The target was a YetF domain-containing protein from Clostridium.

Target sequence: MPIIYVLDGHVNKNALTTSGKNKYWIEHELKKHHINSIKDVLIAMIDTQGQFVYQLYDKNEKEKGAKK

Starting minibinder sequence: MSIERELTLSNGDVLIIRAEFENGKWYIVLELKTKDGKTKTEKAPLEPPFEIPLEVGGKLIRTKINFTGAPDEDTVEIMVDSVMKNFKHVLKN

The predicted pose of the binder on its target:
């Protein structure tokens, strides 16, 4: 089974601990992809082959919707 | 060899989110069945960079998943669930 480290904008601390990782590791992985806020992350996981997989919440509406 | 989830929207539209394995690769398929009996289908190979657009209720929703390499079936199933969660999130309004 893939290991889910972030779900619905929340870190899964048990997954980190069981995998021998910590909060700094997941923050570092996300920063590699220019993600500075865990709350923007819908899911972030490592699959059974070690692949980092993530999906962000769609927030483009906020950035482009600043039309007044 | 398929994974499927169904999401009924508050306006009565039905969104089917499916993963299909064809010719050695996975595809994501989105089917939107509107109340008036029309069906929209979008299909894209599950390859990085992955993006599949769908217009729902006048909103263009671009579902993006970032990964490298080819996902295994367990990962694809989680991806299908996360795609469904994204539509639930975006269409909550």
């Amino acid at each position: 089974m893939p290991i889910i480290y972030v779900l619905d904008g929340h870190v899964n601390k048990n997954a980190l601990t069981t995998s021998g990782k910590n909060k700094y590791w997941i923050e570092h992985e996300l920063k590699k992809h220019h993600i500075n806020s865990i709350k923007d992350v819908l899911i972030a996981m490592i699959d059974t082959q070690g692949q980092f997989v993530y999906q962000l919440y769609d927030k483009n509406e906020k950035e482009k919707g600043a039309k007044k | 060899m398929s994974i499927e989830r169904e999401l009924t929207l508050s306006n009565g539209d039905v969104l089917i989110i499916r993963a299909e394995f064809e010719n050695g690769k996975w595809y994501i398929v989105l089917e939107l069945k509107t109340k008036d009996g029309k069906t929209k289908t979008e299909k894209a190979p599950l390859e990085p960079p992955f993006e599949i657009p769908l217009e729902v209720g006048g909103k263009l929703i671009r579902t993006k998943i970032n990964f490298t390499g080819a996902p295994d079936e367990d990962t694809v199933e989680i991806m299908v669930d996360s795609v469904m969660k994204n539509f639930k999130h975006v269409l909550k309004n």

All structures and effects described here were computed from models of the binding interface, not measured.

The first candidate changed binder Ile65 to Trp, Ile78 to Met and Ser82 to Tyr. Ile65 had grazed target Val53, Tyr54 and Gln55, Ile78 had rested against target Pro2, Ile4 and Met45, and Ser82 had hydrogen-bonded to target Gln55. The mutations were expected to weaken binding greatly, so the starting design remained the reference, the best design so far. No reliable complex emerged, possibly because two large aromatic rings crowded the interface.

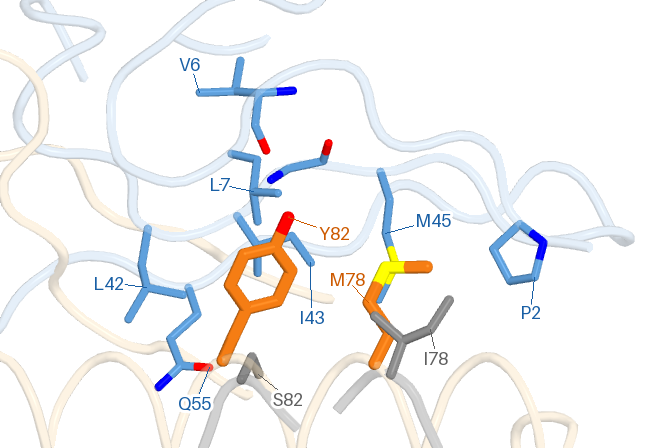
Ile78 to Met and Ser82 to Tyr overlaid on the reference pose near target Pro2, Met45 and Gln55, with old side chains gray, new ones orange and target residues blue. Throughout, dashed lines are the polar contacts of just the one model drawn; the description keeps to bonds found in a majority of the models.

Binder Asn66, a loop residue that lay against target Tyr54 and shared a backbone hydrogen bond with it, was changed to His. Relative to the reference, this strengthened the predicted association, and the candidate became the new reference. His66 kept both contacts, while binder Asn86 gained a hydrogen bond to the backbone of target Asp58. The imidazole may have sat better against the tyrosine ring.

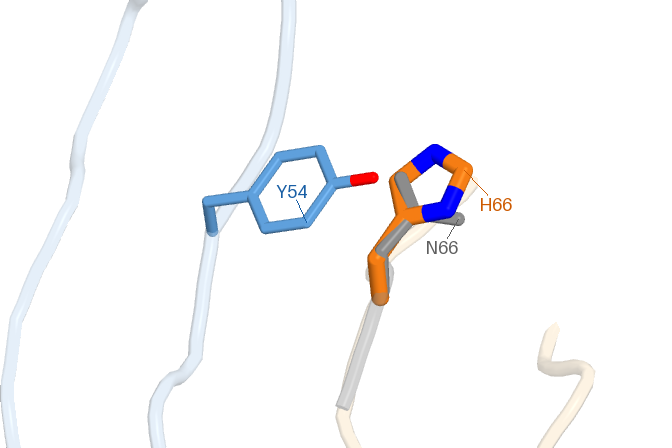
Asn66 to His beside target Tyr54.

Lys40 to Ile altered a binder strand position with no persistent target contact. It seemed neutral for modelled binding and was not kept. The isoleucine also stayed clear of the target.

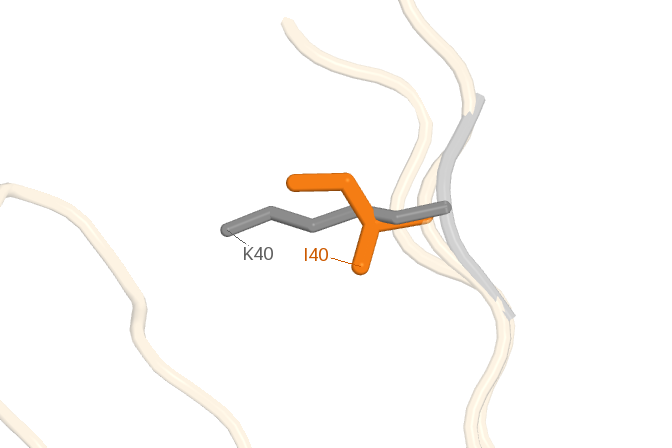
Lys40 to Ile, with no target residue close enough to draw.

The next candidate combined Ile65 to Met, His66 to Tyr and Ser82 to Leu, at binder positions that had brushed target Val53 through Gln55, paired with target Tyr54 and hydrogen-bonded to target Gln55, respectively. After these mutations, the binder showed a large loss in predicted affinity. Its placement became uncertain. Leucine could not form the serine's hydrogen bond, but the three effects were inseparable.

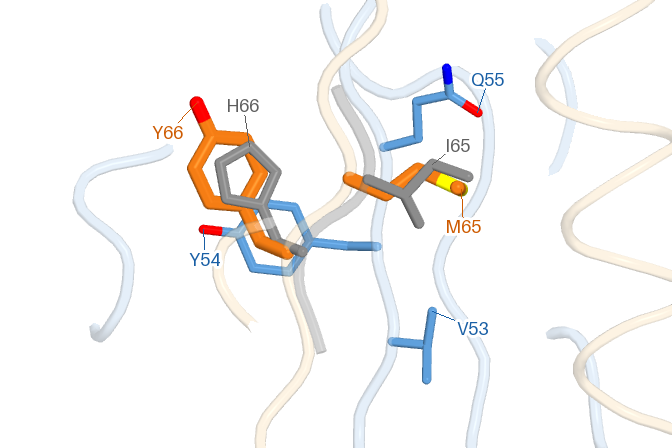
His66 to Tyr and Ile65 to Met beside target Val53, Tyr54 and Gln55.

Asp72 to Tyr replaced a binder loop residue that hydrogen-bonded to target Thr48. It was expected to weaken binding severely. The model found no dependable arrangement, perhaps because the ring was too bulky beside the target loop.

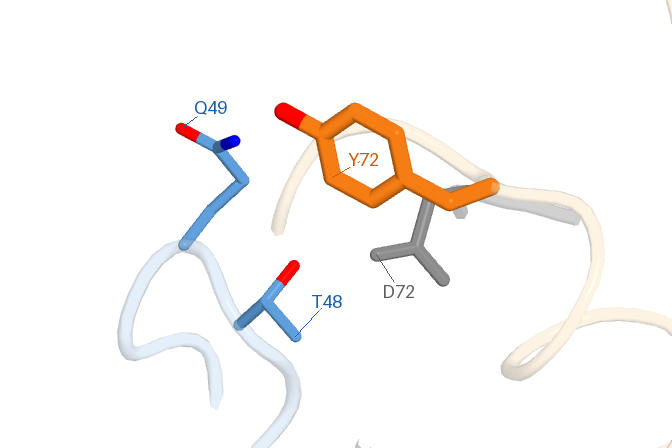
Asp72 to Tyr overlaid on the reference pose near target Thr48 and Gln49.

Binder Lys59 to Arg, Lys85 to Ile and Val90 to Pro came together. Lys59 had touched target Asn60, Lys85 had formed a salt bridge with target Asp8 while leaning on target Leu42, and Val90 had touched target Asp58. Relative to the reference, the predicted association was much weaker. The complex was poorly defined, which could have reflected the missing salt bridge or proline distorting the helix.

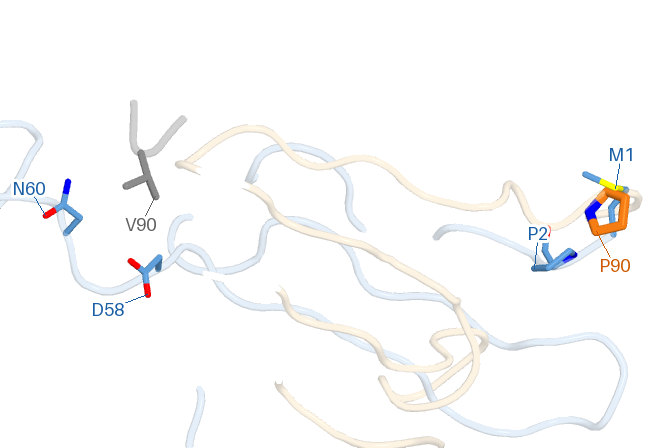
Val90 to Pro overlaid on the reference pose near target Asp58 and Asn60.

Arg62 to Lys altered a binder loop residue that only skimmed target Asp58. Modelled binding seemed unaffected, and the reference stood. Lysine retained both the positive charge and the marginal contact.

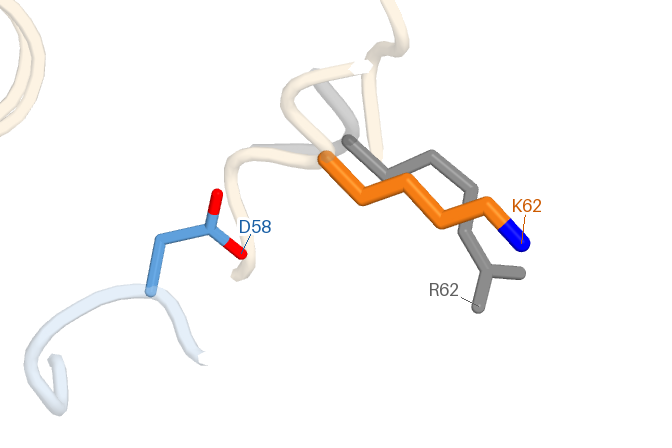
Arg62 to Lys beside target Asp58.

Another candidate carried binder Thr63 to Leu, Asp74 to Val and Lys85 to Leu. Thr63 had grazed target Gln55, Asp74 had lain against target Met1 and Pro2, and Lys85 had paired with target Asp8 and touched target Leu42. With these mutations, computed affinity fell far below that of the reference. No convincing binding mode remained. The salt bridge was again impossible, although any of the three hydrophobic replacements could have contributed.

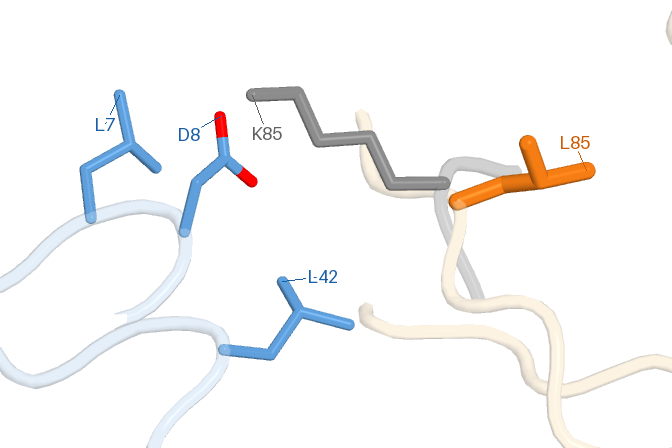
Lys85 to Leu overlaid on the reference pose near target Leu7, Asp8 and Leu42.

Glu31 to Lys reversed a charge on a binder strand, at a position lacking steady target contact. It was expected to leave binding essentially unchanged and was not adopted. The lysine likewise formed no lasting contact, which probably explained the tolerance.

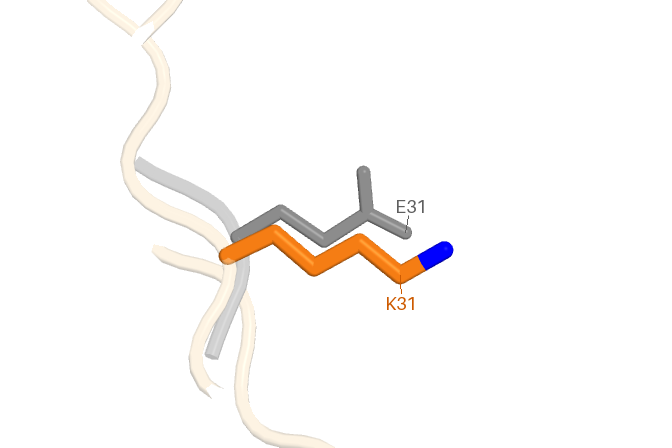
Glu31 to Lys, with no target residue within drawing range.

Asn86 to Asp changed the binder helix residue that hydrogen-bonded to the backbone of target Asp58. Relative to the reference, it sharply weakened the predicted association. The binder could not be placed reliably. Aspartate is similar in size, but it lacks the amide donor and probably brought its negative charge too near target Asp58.

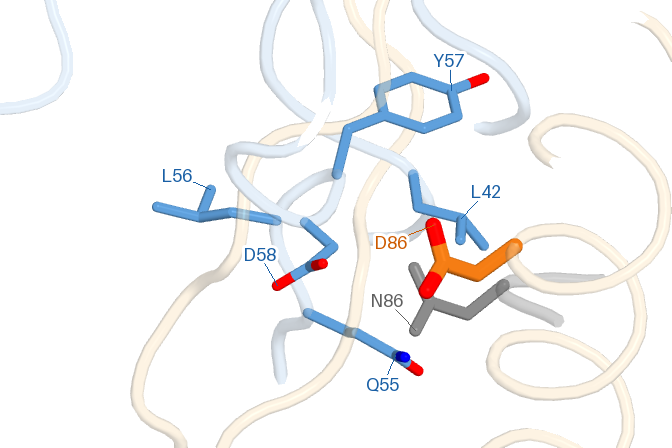
Asn86 to Asp overlaid on the reference pose near target Leu42, Gln55 and Asp58.

Binder Ser10 to Pro, Arg62 to Lys and Thr63 to Asn were then combined. Ser10 had no steady target contact, while Arg62 and Thr63 had just reached target Asp58 and Gln55, respectively. The set seemed to help modelled binding greatly, and all three mutations entered the reference. Lys62 and Asn63 each formed a backbone-mediated hydrogen bond with target Asp58, and binder Asn86 added another hydrogen bond to that residue. Binder Ile65 settled against target Gln55 and binder His66 against target His33, while Pro10 stayed off the interface. The loop had probably become better seated. Arg62 to Lys alone had been neutral, so the gain apparently required at least one of the other mutations.

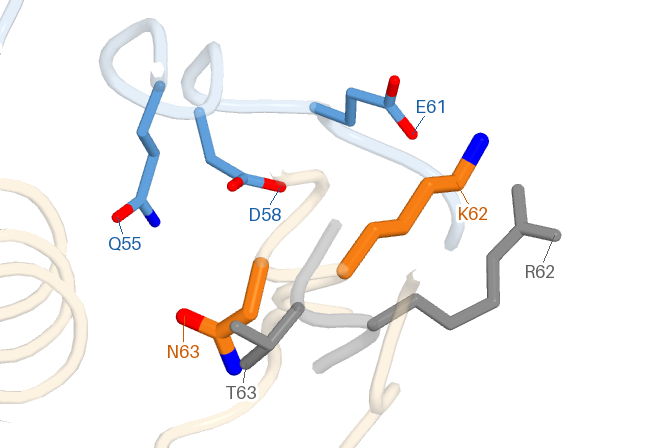
Arg62 to Lys and Thr63 to Asn near target Gln55, Asp58 and Glu61.

Asp72 to Thr revisited the binder residue that hydrogen-bonded to target Thr48. After this mutation, predicted affinity was on a par with the reference, which was retained. Threonine only brushed target Thr48 and Gln49. The hydrogen bond therefore appeared dispensable, making bulk the likelier problem with tyrosine.

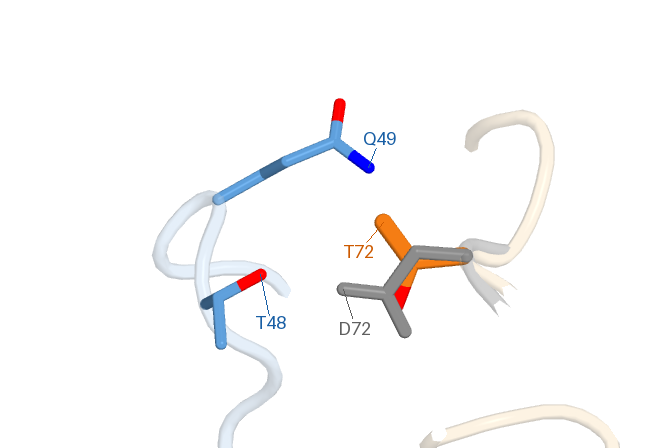
Asp72 to Thr beside target Thr48 and Gln49.

Binder Ile61 to His, Lys85 to Tyr and Val90 to Asn replaced two residues lying against target Asp58 and the lysine that met target Asp8 and Leu42. They were expected to weaken binding substantially. No trustworthy complex was obtained. Losing the salt bridge was again a plausible cause, as was disturbed packing around target Asp58.

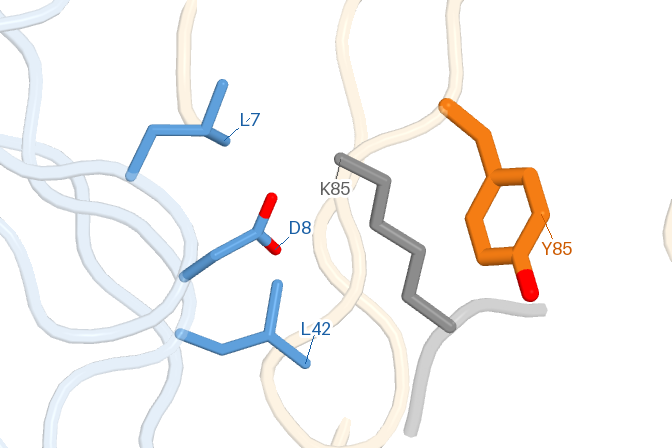
Lys85 to Tyr overlaid on the reference pose near target Leu7, Asp8 and Leu42.

Ser82 to Asp changed the binder helix residue that hydrogen-bonded to target Gln55. Relative to the reference, it weakened the predicted association. Aspartate lost that bond and lay against target Leu42 and Ile43, a hydrophobic setting that probably suited a charge poorly. Together with the tyrosine and leucine candidates, this suggested a preference for a small, neutral hydrogen-bonding group.

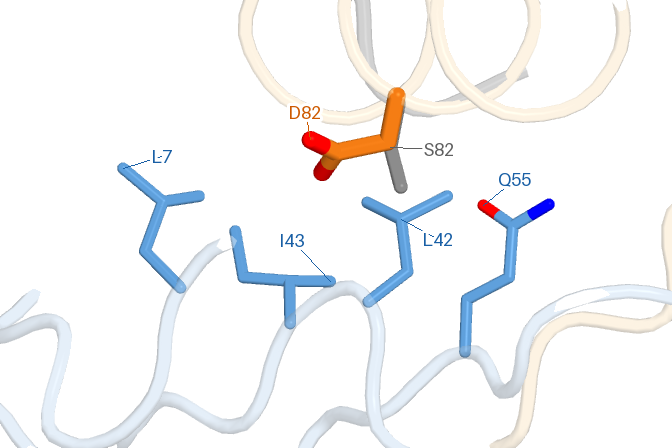
Ser82 to Asp among target Leu7, Leu42, Ile43 and Gln55.

Asn93 to Met altered the binder's C-terminal residue, which had no persistent target contact. It seemed to hurt modelled binding badly. Methionine reached target Leu7, but the binder shifted, separating its Ile61 and Asn63 from target Asp58 and its His66 from target His33. The new hydrophobic contact may have drawn the binder out of a more favorable position.

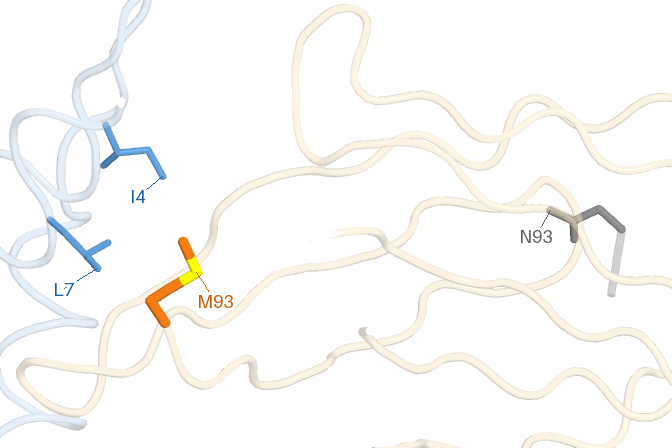
Asn93 to Met near target Ile4 and Leu7, with the earlier binder overlaid on the new pose.

A further candidate combined binder Leu60 to Ile, Met79 to Phe and Asn86 to Thr. Leu60 and Met79 had lightly touched target Asp58 and Val53, respectively, while Asn86 had contacted target Leu42 and hydrogen-bonded twice to target Asp58. After these mutations, the binder showed a large loss in computed affinity. Ile60 remained marginal, Phe79 packed against target Met45 and Val53, and binder Asn63 and His66 gained hydrogen bonds to target Gln55 and Tyr54. Thr86 still touched target Asp58 but hydrogen-bonded to target Gln55 instead. Binder His66 lost contact with target His33, and binder Val90 with target Asp58. The additions apparently did not compensate for these losses, though no single mutation could be blamed.

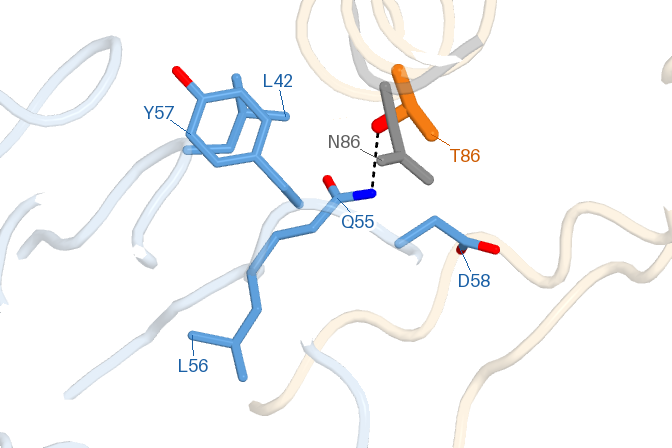
Asn86 to Thr near target Leu42, Gln55 and Asp58.

His89 to Leu replaced a binder helix residue that rested against target Tyr57. It was expected to weaken binding greatly. The bound arrangement became uncertain, suggesting that an aliphatic side chain could not substitute for the flat, polar imidazole beside the tyrosine.

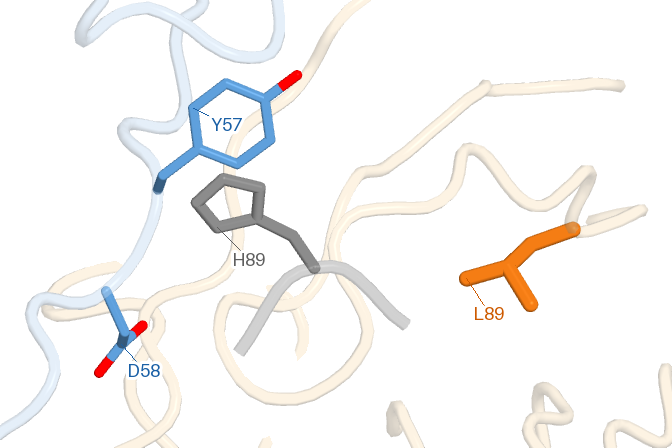
His89 to Leu overlaid on the reference pose near target Tyr57 and Asp58.

The best design overall carried Ser10 to Pro, Arg62 to Lys, Thr63 to Asn and Asn66 to His. It had a confidently modelled interface and was predicted to bind far better than the starting design.

Final sequence: MSIERELTLPNGDVLIIRAEFENGKWYIVLELKTKDGKTKTEKAPLEPPFEIPLEVGGKLIKNKIHFTGAPDEDTVEIMVDSVMKNFKHVLKN

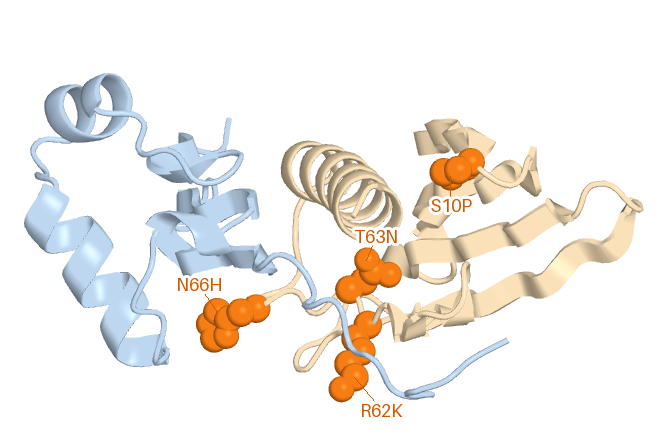
The final complex, with the target pale blue, the binder pale orange and side chains differing from the start as orange spheres.

The predictions favored a polar network around target Asp58, supplied by binder Lys62, Asn63 and an amide at position 86, with Ile61 and Val90 packed alongside. They also favored histidines at binder positions 66 and 89, against target Tyr54 and Tyr57, and a small hydroxyl side chain at position 82 for target Gln55. Binder Lys85 appeared worth keeping opposite target Asp8, although it was never mutated alone. Hydrophobic packing came from binder Phe67 on target Val53 and binder Ile78 on target Pro2 and Met45. Binder positions 31 and 40 tolerated substitution, and position 72 accepted threonine. The models disfavored aspartate at binder positions 82 and 86, a bulky ring at 72, leucine at 89, methionine at the C terminus, and new contacts gained at the expense of those around target Asp58.